Binder design against the ferritin-like protein YciE

The target is the ferritin-like metal-binding protein YciE from Granulicella.

Target sequence: MNPDLTTYLHDHLAGANAAIEVIGLLQKHSGEPVLVSFLTSLLIEVQEDKLTLEKLLSSLSLGPSTLKDSAAWVGSQVVSLKVRGGKNAFGAFEGLEFLSLGIQGKLHLWKALERSVACGGVQDKPDFRLLIERAEVQHRNVEDLRLALATIAL

Starting minibinder: QPSRESKRRVRRLMKKVGKKMLRQAKKALANGKGSPEVAEAYIAGFEAAIEQLEEEDAEEEEEEEEE

In silico complex, binder last:
């Protein structure tokens, strides 16, 4: 049993759940059509990443977890209040910053798992190189949107 | 409160970003990456979004000419 790997995977699963919540709130509260279209595509990919993590936990015989008290979950609740209650541009800008940081965390995750001996031995091993490439595109796209909104958010 | 010029600048930047994302989706479809149906939905979504922003530009230009 590897309790550190379990903790690491559970922390990132909580991050994926937090990201899904923030994406949904941005979709609901944004009137910007390019952002909404991007968030629709991002949501699908983040949901796929969550399933990848869940399958990996199962393949490693590690228990599932939802960590709503994690730092990622708490951070998503703070951002969610700003999206719901603030001006659209600033709330969207801060929500995108939360997602940008979360995607960097996902990049760190995939790069670390690519080096993990335990993960390298699983039967249905994820294609970590492809996951890294996809997260890099996601991060650049989020940053493009966030910085475009900075023009009126700040 | 955002000025008319600031709103136009953001709309221009958003159209630029949307066109980049549209090219990404078309490249993925052409290279056979992922589901073709998903890629086609992304393409349609970004095309509609860009068209909406172009309509907003035209509406704002008409308002300025009437002023």
């Amino acid at each position: 049993m590897n309790p550190d790997l379990t903790t690491y995977l559970h922390d990132h699963l909580a991050g994926a759940n937090a990201a899904i919540e923030v994406i949904g709130l941005l979709q609901k509260h944004s009137g910007e059509p390019v952002l909404v279209s991007f968030l629709t595509s991002l949501l699908i990919e983040v949901q796929e990443d969550k399933l990848t993590l869940e399958k990996l936990l199962s393949s490693l015989s590690l228990g599932p977890s939802t960590l709503k008290d994690s730092a990622a979950w708490v951070g998503s609740q703070v951002v969610s209040l700003k999206v719901r209650g603030g001006k659209n541009a600033f709330g969207a800008f801060e929500g995108l910053e939360f997602l940008s940081l979360g995607i960097q965390g996902k990049l760190h995750l995939w790069k670390a798992l690519e080096r993990s001996v335990a993960c390298g031995g699983v039967q249905d091993k994820p294609d970590f190189r492809l996951l890294i490439e996809r997260a890099e595109v996601q991060h650049r796209n989020v940053e493009d949107l966030r910085l475009a909104l900075a023009t009126i958010a700040l | 409160q955002p000025s008319r010029e600031s709103k136009r600048r953001v709309r221009r930047l958003m159209k630029k970003v949307g066109k980049k994302m549209l090219r990404q989706a078309k490249k993925a479809l052409a290279n056979g990456k992922g589901s073709p149906e998903v890629a086609e939905a992304y393409i349609a979504g970004f095309e509609a979004a860009i068209e909406q922003l172009e309509e907003e530009d035209a509406e704002e230009e008409e308002e300025e000419e009437e002023e």

All structures and binding effects described here are computed, and none is measured.

The first design makes the replacements L13→Y, G18→W and Q52→N in the starting binder, and is predicted to bind far worse. Originally L13 rests against target A148, G18 grazes target V34 and Q52 lies against target P33. The variant has no reliable pose, so its contacts cannot be read. Tryptophan may be too bulky for a glycine's space, but any of the three could be responsible. The starting binder remains the parent, the best design so far.

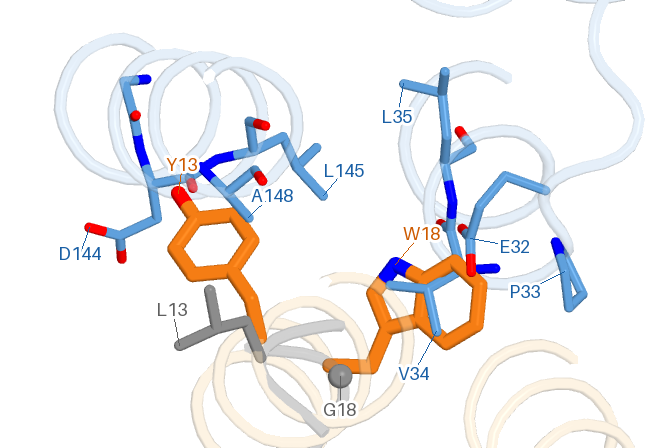
L13→Y and G18→W laid onto the parent's pose near target V34 and A148, with old side chains gray, new ones orange and target residues blue. Dashes in these pictures mark polar contacts in a single prediction; the text follows the consensus of the predictions, so the two can differ.

With P2→M, M14→L and M21→L, predicted affinity falls. Binder position 2 still meets target I152. In the binder's first helix, M14 reaches target E32, L145, A148 and L149, whereas leucine keeps only E32. L21 holds target F38 and N141 but loses L145. The shorter, branched leucines seem to leave this hydrophobic patch less covered, though their separate costs are unknown.

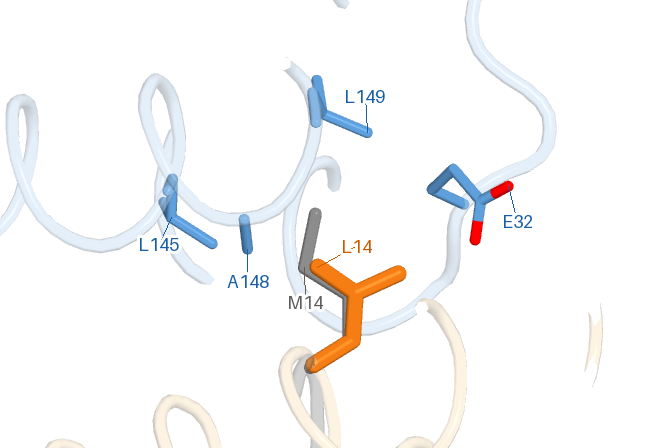
M14→L beside target E32, L145, A148 and L149.

Combining M14→Y, M21→K and G45→A is predicted to destabilize the complex severely. No dependable pose emerges to explain it. Lysine may put a charge where M21 lies against target F38 and L145, and alanine may crowd the spot where G45, in the binder's second helix, makes a backbone hydrogen bond to target S37.

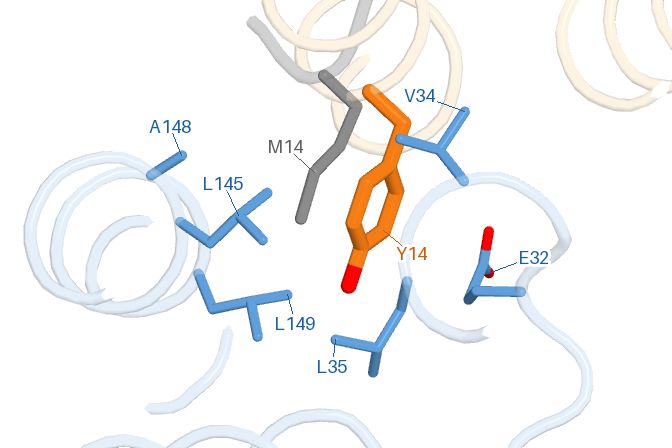
M14→Y near target E32, L145, A148 and L149.

The pair V10→L and V17→A is predicted to bind better. Binder V10 touches target T151 and I152, while the longer leucine keeps I152 and trades T151 for A148 and L149. A17 only brushes target D144 and L145, which valine contacts fully. Leucine's reach into the hydrophobic patch is the likelier benefit, although the replacements are not separated. This design becomes the parent.

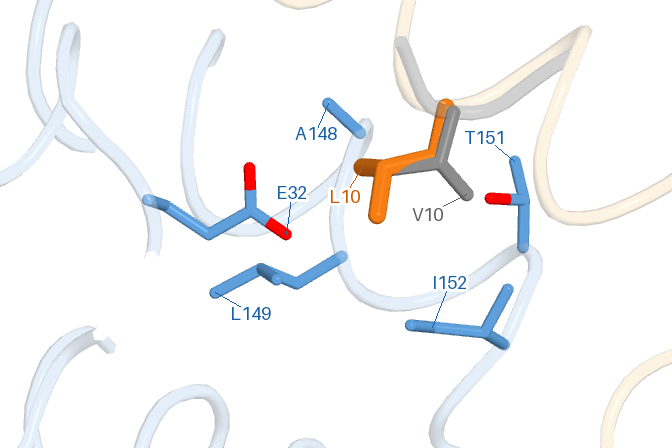
V10→L among target A148, L149, T151 and I152.

A17→I with F46→Y leaves predicted affinity about level. Isoleucine restores contact with target D144 and L145. Tyrosine, in the binder's second helix, keeps phenylalanine's contacts with target S37 and F38 and adds a hydrogen bond to target S41. The extra contacts bring no net gain, and the parent stays.

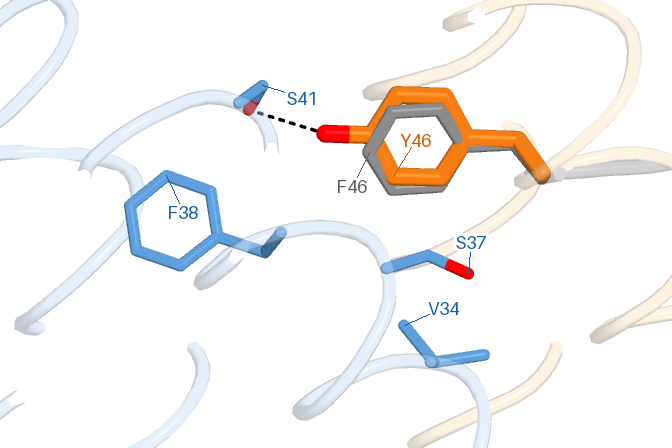
F46→Y beside target S37, F38 and S41.

Predicted binding is also essentially unchanged when L13→M accompanies F46→Y. Methionine sits against target A148 as leucine does, and tyrosine again bonds to target S41. A hydrogen bond to an exposed serine may do little more than replace one to water.

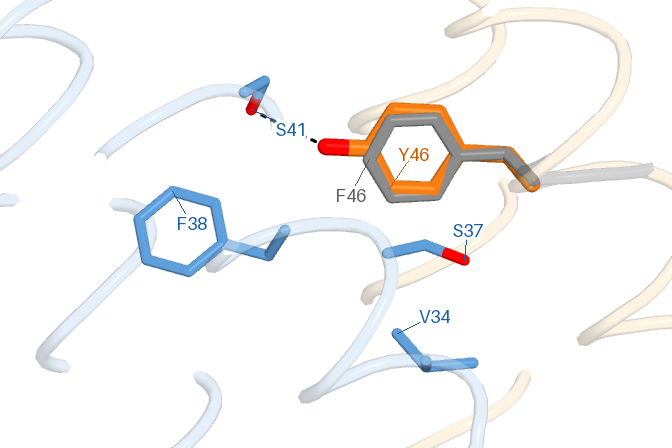
F46→Y with target V34, S37, F38 and S41.

The design carrying Q24→K and Y42→H is predicted to bind worse. Binder Q24 hydrogen-bonds to target N141, and lysine gives this up while bringing a positive charge close to target R140. H42 hydrogen-bonds to target S41 but loses tyrosine's contact with target I44. Both charge repulsion and lost hydrophobic contact could contribute.

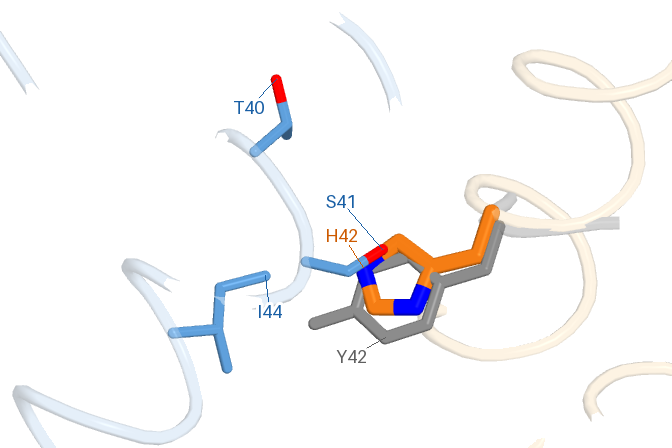
Y42→H near target S41 and I44.

F46→Y, E47→K and Q52→E together have little effect on the complex's predicted stability. Tyrosine bonds to target S41 once more, and glutamate lies against target P33 as glutamine does. Binder position 47 makes no lasting target contact with either charge, which probably explains why the reversal is tolerated.

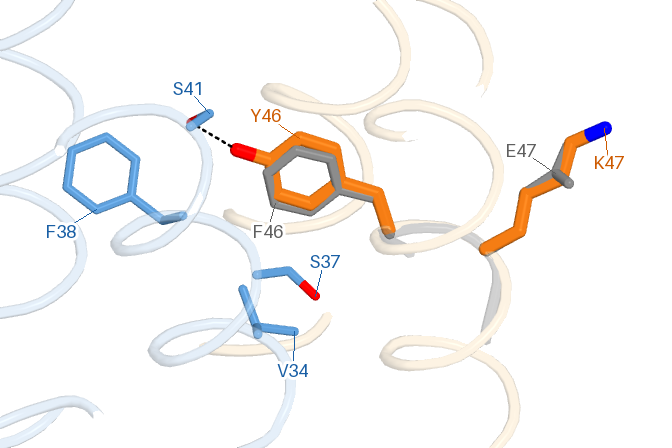
F46→Y and E47→K, shown with target S37, F38 and S41.

After L13→F, M14→Y and Y42→Q, predicted affinity stays about the same. Binder F13 extends from target A148 to T151. Y14 keeps target E32 and L145, trades L149 for A148, and hydrogen-bonds to the L145 backbone. Q42 bonds to target S41 but lets go of I44, so gains and losses may cancel. Since Y14 fits here, the earlier severe loss with it more likely involves M21→K or G45→A.

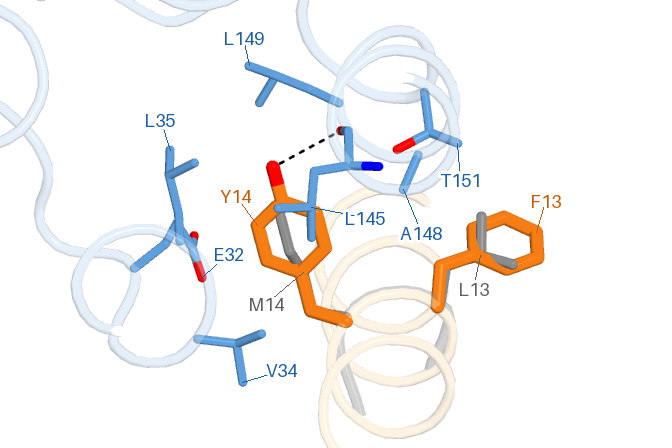
M14→Y and L13→F near target E32, L145, A148 and T151.

A design with A17→I and F46→H is predicted to bind about as well as the parent. Isoleucine again meets target D144 and L145. Histidine loses phenylalanine's contact with target F38 but hydrogen-bonds to target S37, while binder Y42 gains bonds to target S41 and E45 and leaves I44. Polar contacts appear to make up for hydrophobic ones.

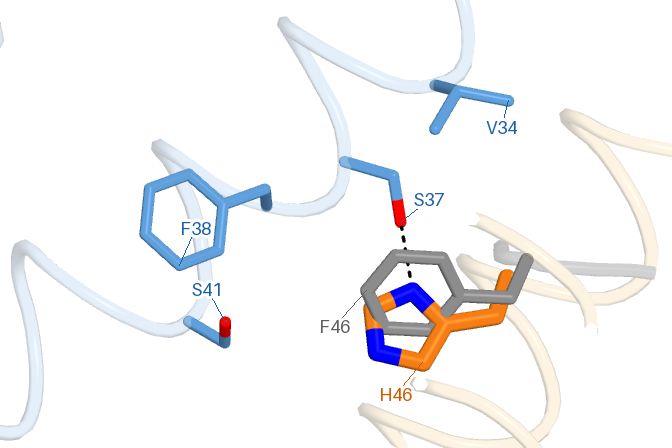
F46→H beside target S37 and F38.

G18→I plus Y42→N is predicted to destabilize the complex. Isoleucine presses against target V34, which glycine only grazes, and asparagine bonds to target S41 without reaching I44. Meanwhile binder M14 loses target E32 and L145, and binder F46 loses target F38. Bulk at position 18 may shift the helices, which would also fit the earlier result with tryptophan.

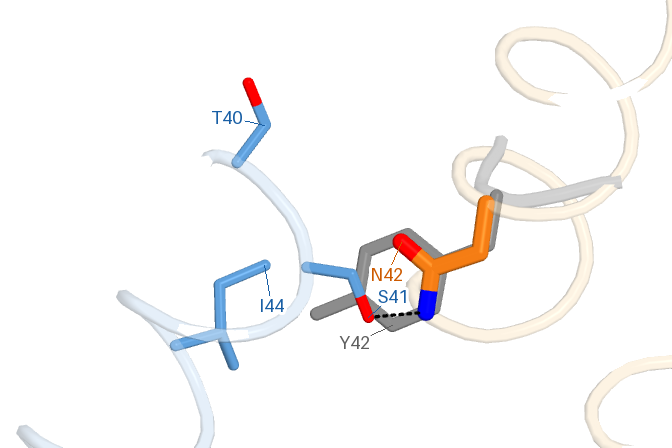
Y42→N near target S41 and I44.

With S6→D, V38→L and Y42→K, predicted affinity rises. Binder position 6 is marginal both before and after. Binder V38 hardly reaches target I44, but leucine lies against target S41, I44 and E45. K42 keeps tyrosine's contact with S41 and forms a salt bridge with E45. The two look complementary, with leucine taking over I44 while lysine pairs with the acid, though neither is tested alone. This design is the new parent.

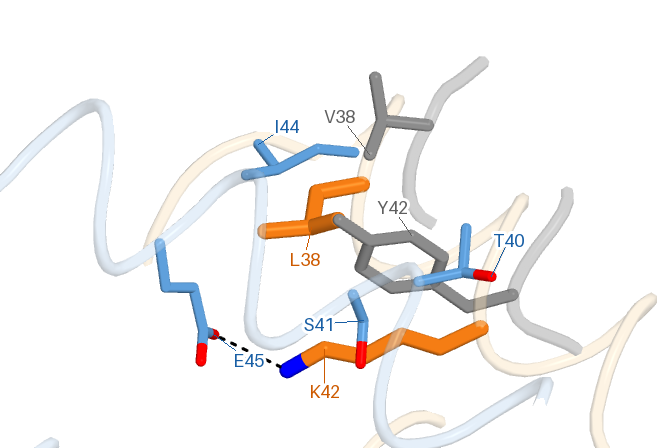
Y42→K and V38→L facing target S41, I44 and E45.

The replacements A49→M and Q52→F are predicted to bind worse. The larger side chains find no new partners: position 49 still meets target P33 and V34, and position 52 still meets P33. Binder G45 loses its backbone hydrogen bond to target S37, suggesting that the bulk lifts the second helix away.

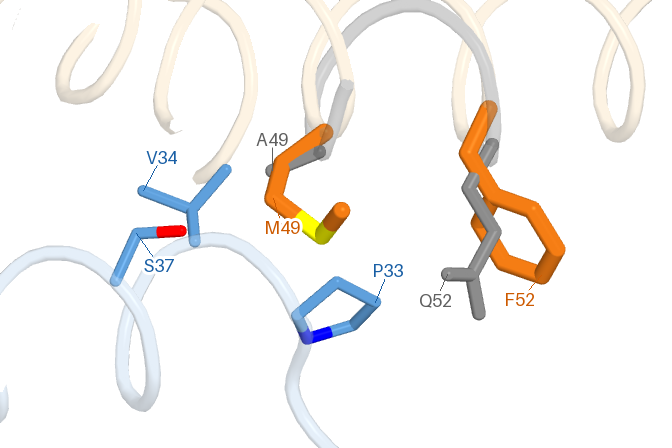
A49→M and Q52→F near target P33, V34 and S37.

Predicted affinity falls steeply with M21→W, F46→S and Q52→Y. Binder W21 keeps target F38 and N141 but loses L145. Serine, unlike the phenylalanine it replaces, misses target F38 and only skims S37. Y52 stays against target P33. Disturbing both of the binder's residues around target F38 is a plausible cause.

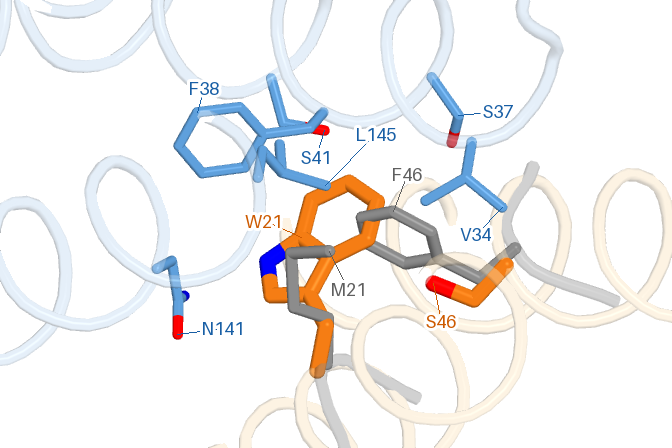
M21→W and F46→S around target S37, F38, N141 and L145.

L13→R with E47→K makes no clear difference to predicted binding. Arginine keeps leucine's contact with target A148 and adds a hydrogen bond to target T151, while K47 remains away from the target. Binder position 13 is probably exposed enough to accept a charge on a long side chain.

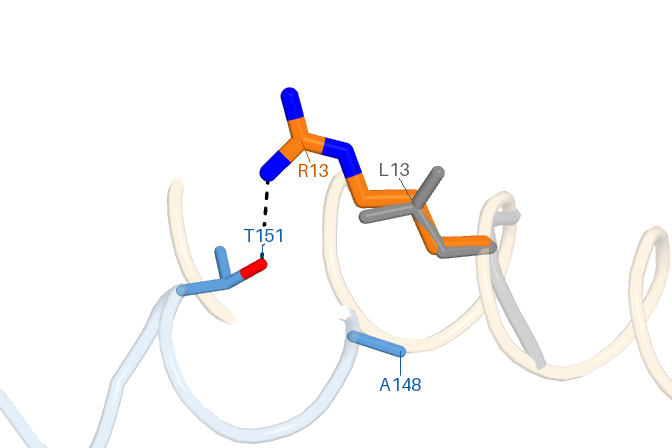
L13→R beside target A148 and T151.

For D6→E, A17→F and A49→S, the complex is predicted to be about as stable as the parent's. Binder position 6 loses its faint contact with target I152, and serine meets target P33 and V34 as alanine does. F17 reaches target F38 and L145, but binder L10 loses target A148 and L149, so one hydrophobic contact may come at another's expense.

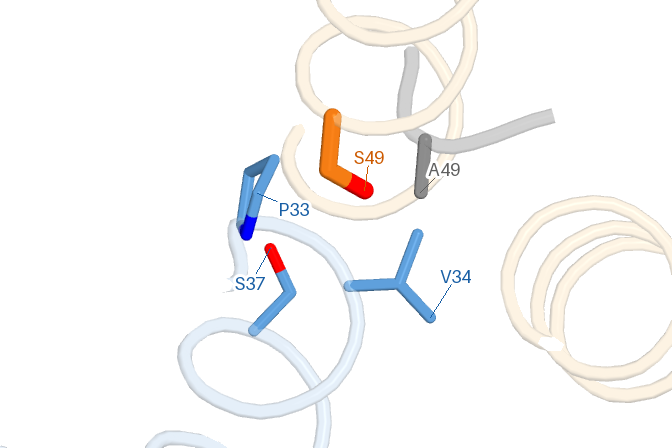
A49→S beside target P33 and V34.

M14→N and Q52→I also leave predicted affinity roughly where it is. Isoleucine takes glutamine's place against target P33. Asparagine keeps target E32 but gives up methionine's contacts with target V34, L145 and L149. The contacts do not explain why this costs so little, but it cautions against blaming M14→L for the earlier loss.

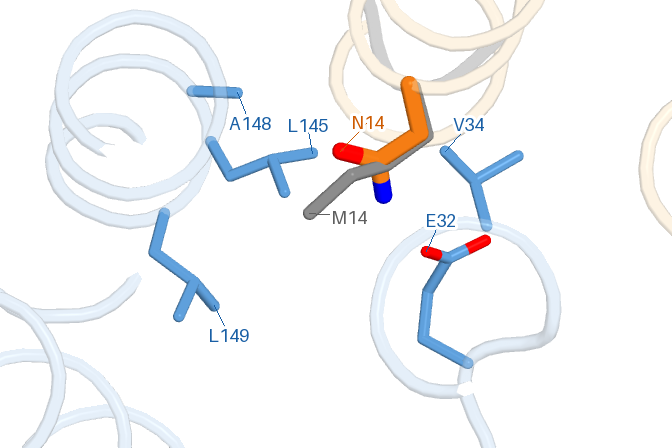
M14→N near target E32, V34, L145 and L149.

The best design overall carries S6→D, V10→L, V17→A, V38→L and Y42→K. It is predicted to bind far better than the starting binder, with a confidently modelled interface.

Final sequence: QPSREDKRRLRRLMKKAGKKMLRQAKKALANGKGSPELAEAKIAGFEAAIEQLEEEDAEEEEEEEEE

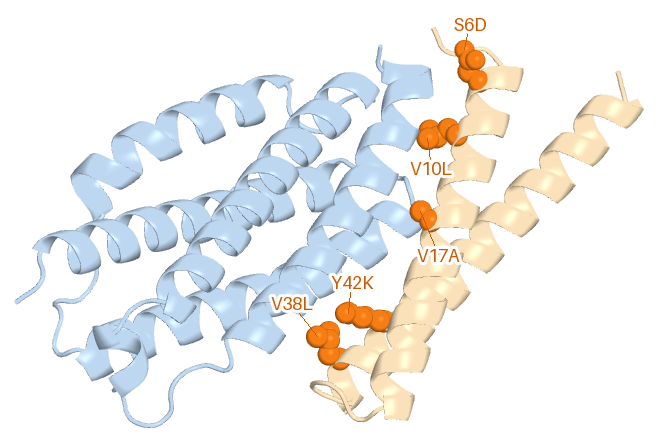
The final complex, with the target pale blue, the binder pale orange and side chains that differ from the start as orange spheres.

For this target, the predictions favor hydrophobic cover in three places: binder L10 on target A148, L149 and I152, binder M21 and a ring at position 46 around target F38, and binder L38 on target I44. Polar partners flank these in the best design, where binder K42, K20 and K33 form salt bridges with target E45, D144 and E133 respectively, and binder Q24 hydrogen-bonds to target N141.

The predictions also favor small residues where the helices approach closely, namely glycine at binder positions 18 and 45 and alanine or serine at 49. Positions 13, 14, 17, 47 and 52 accept varied side chains in at least some combinations. The changes to avoid are bulk at the tight positions, replacement of M21, serine at 46 and a positive charge at 24 near target R140. Each occurs only alongside other replacements, so its individual cost remains an inference.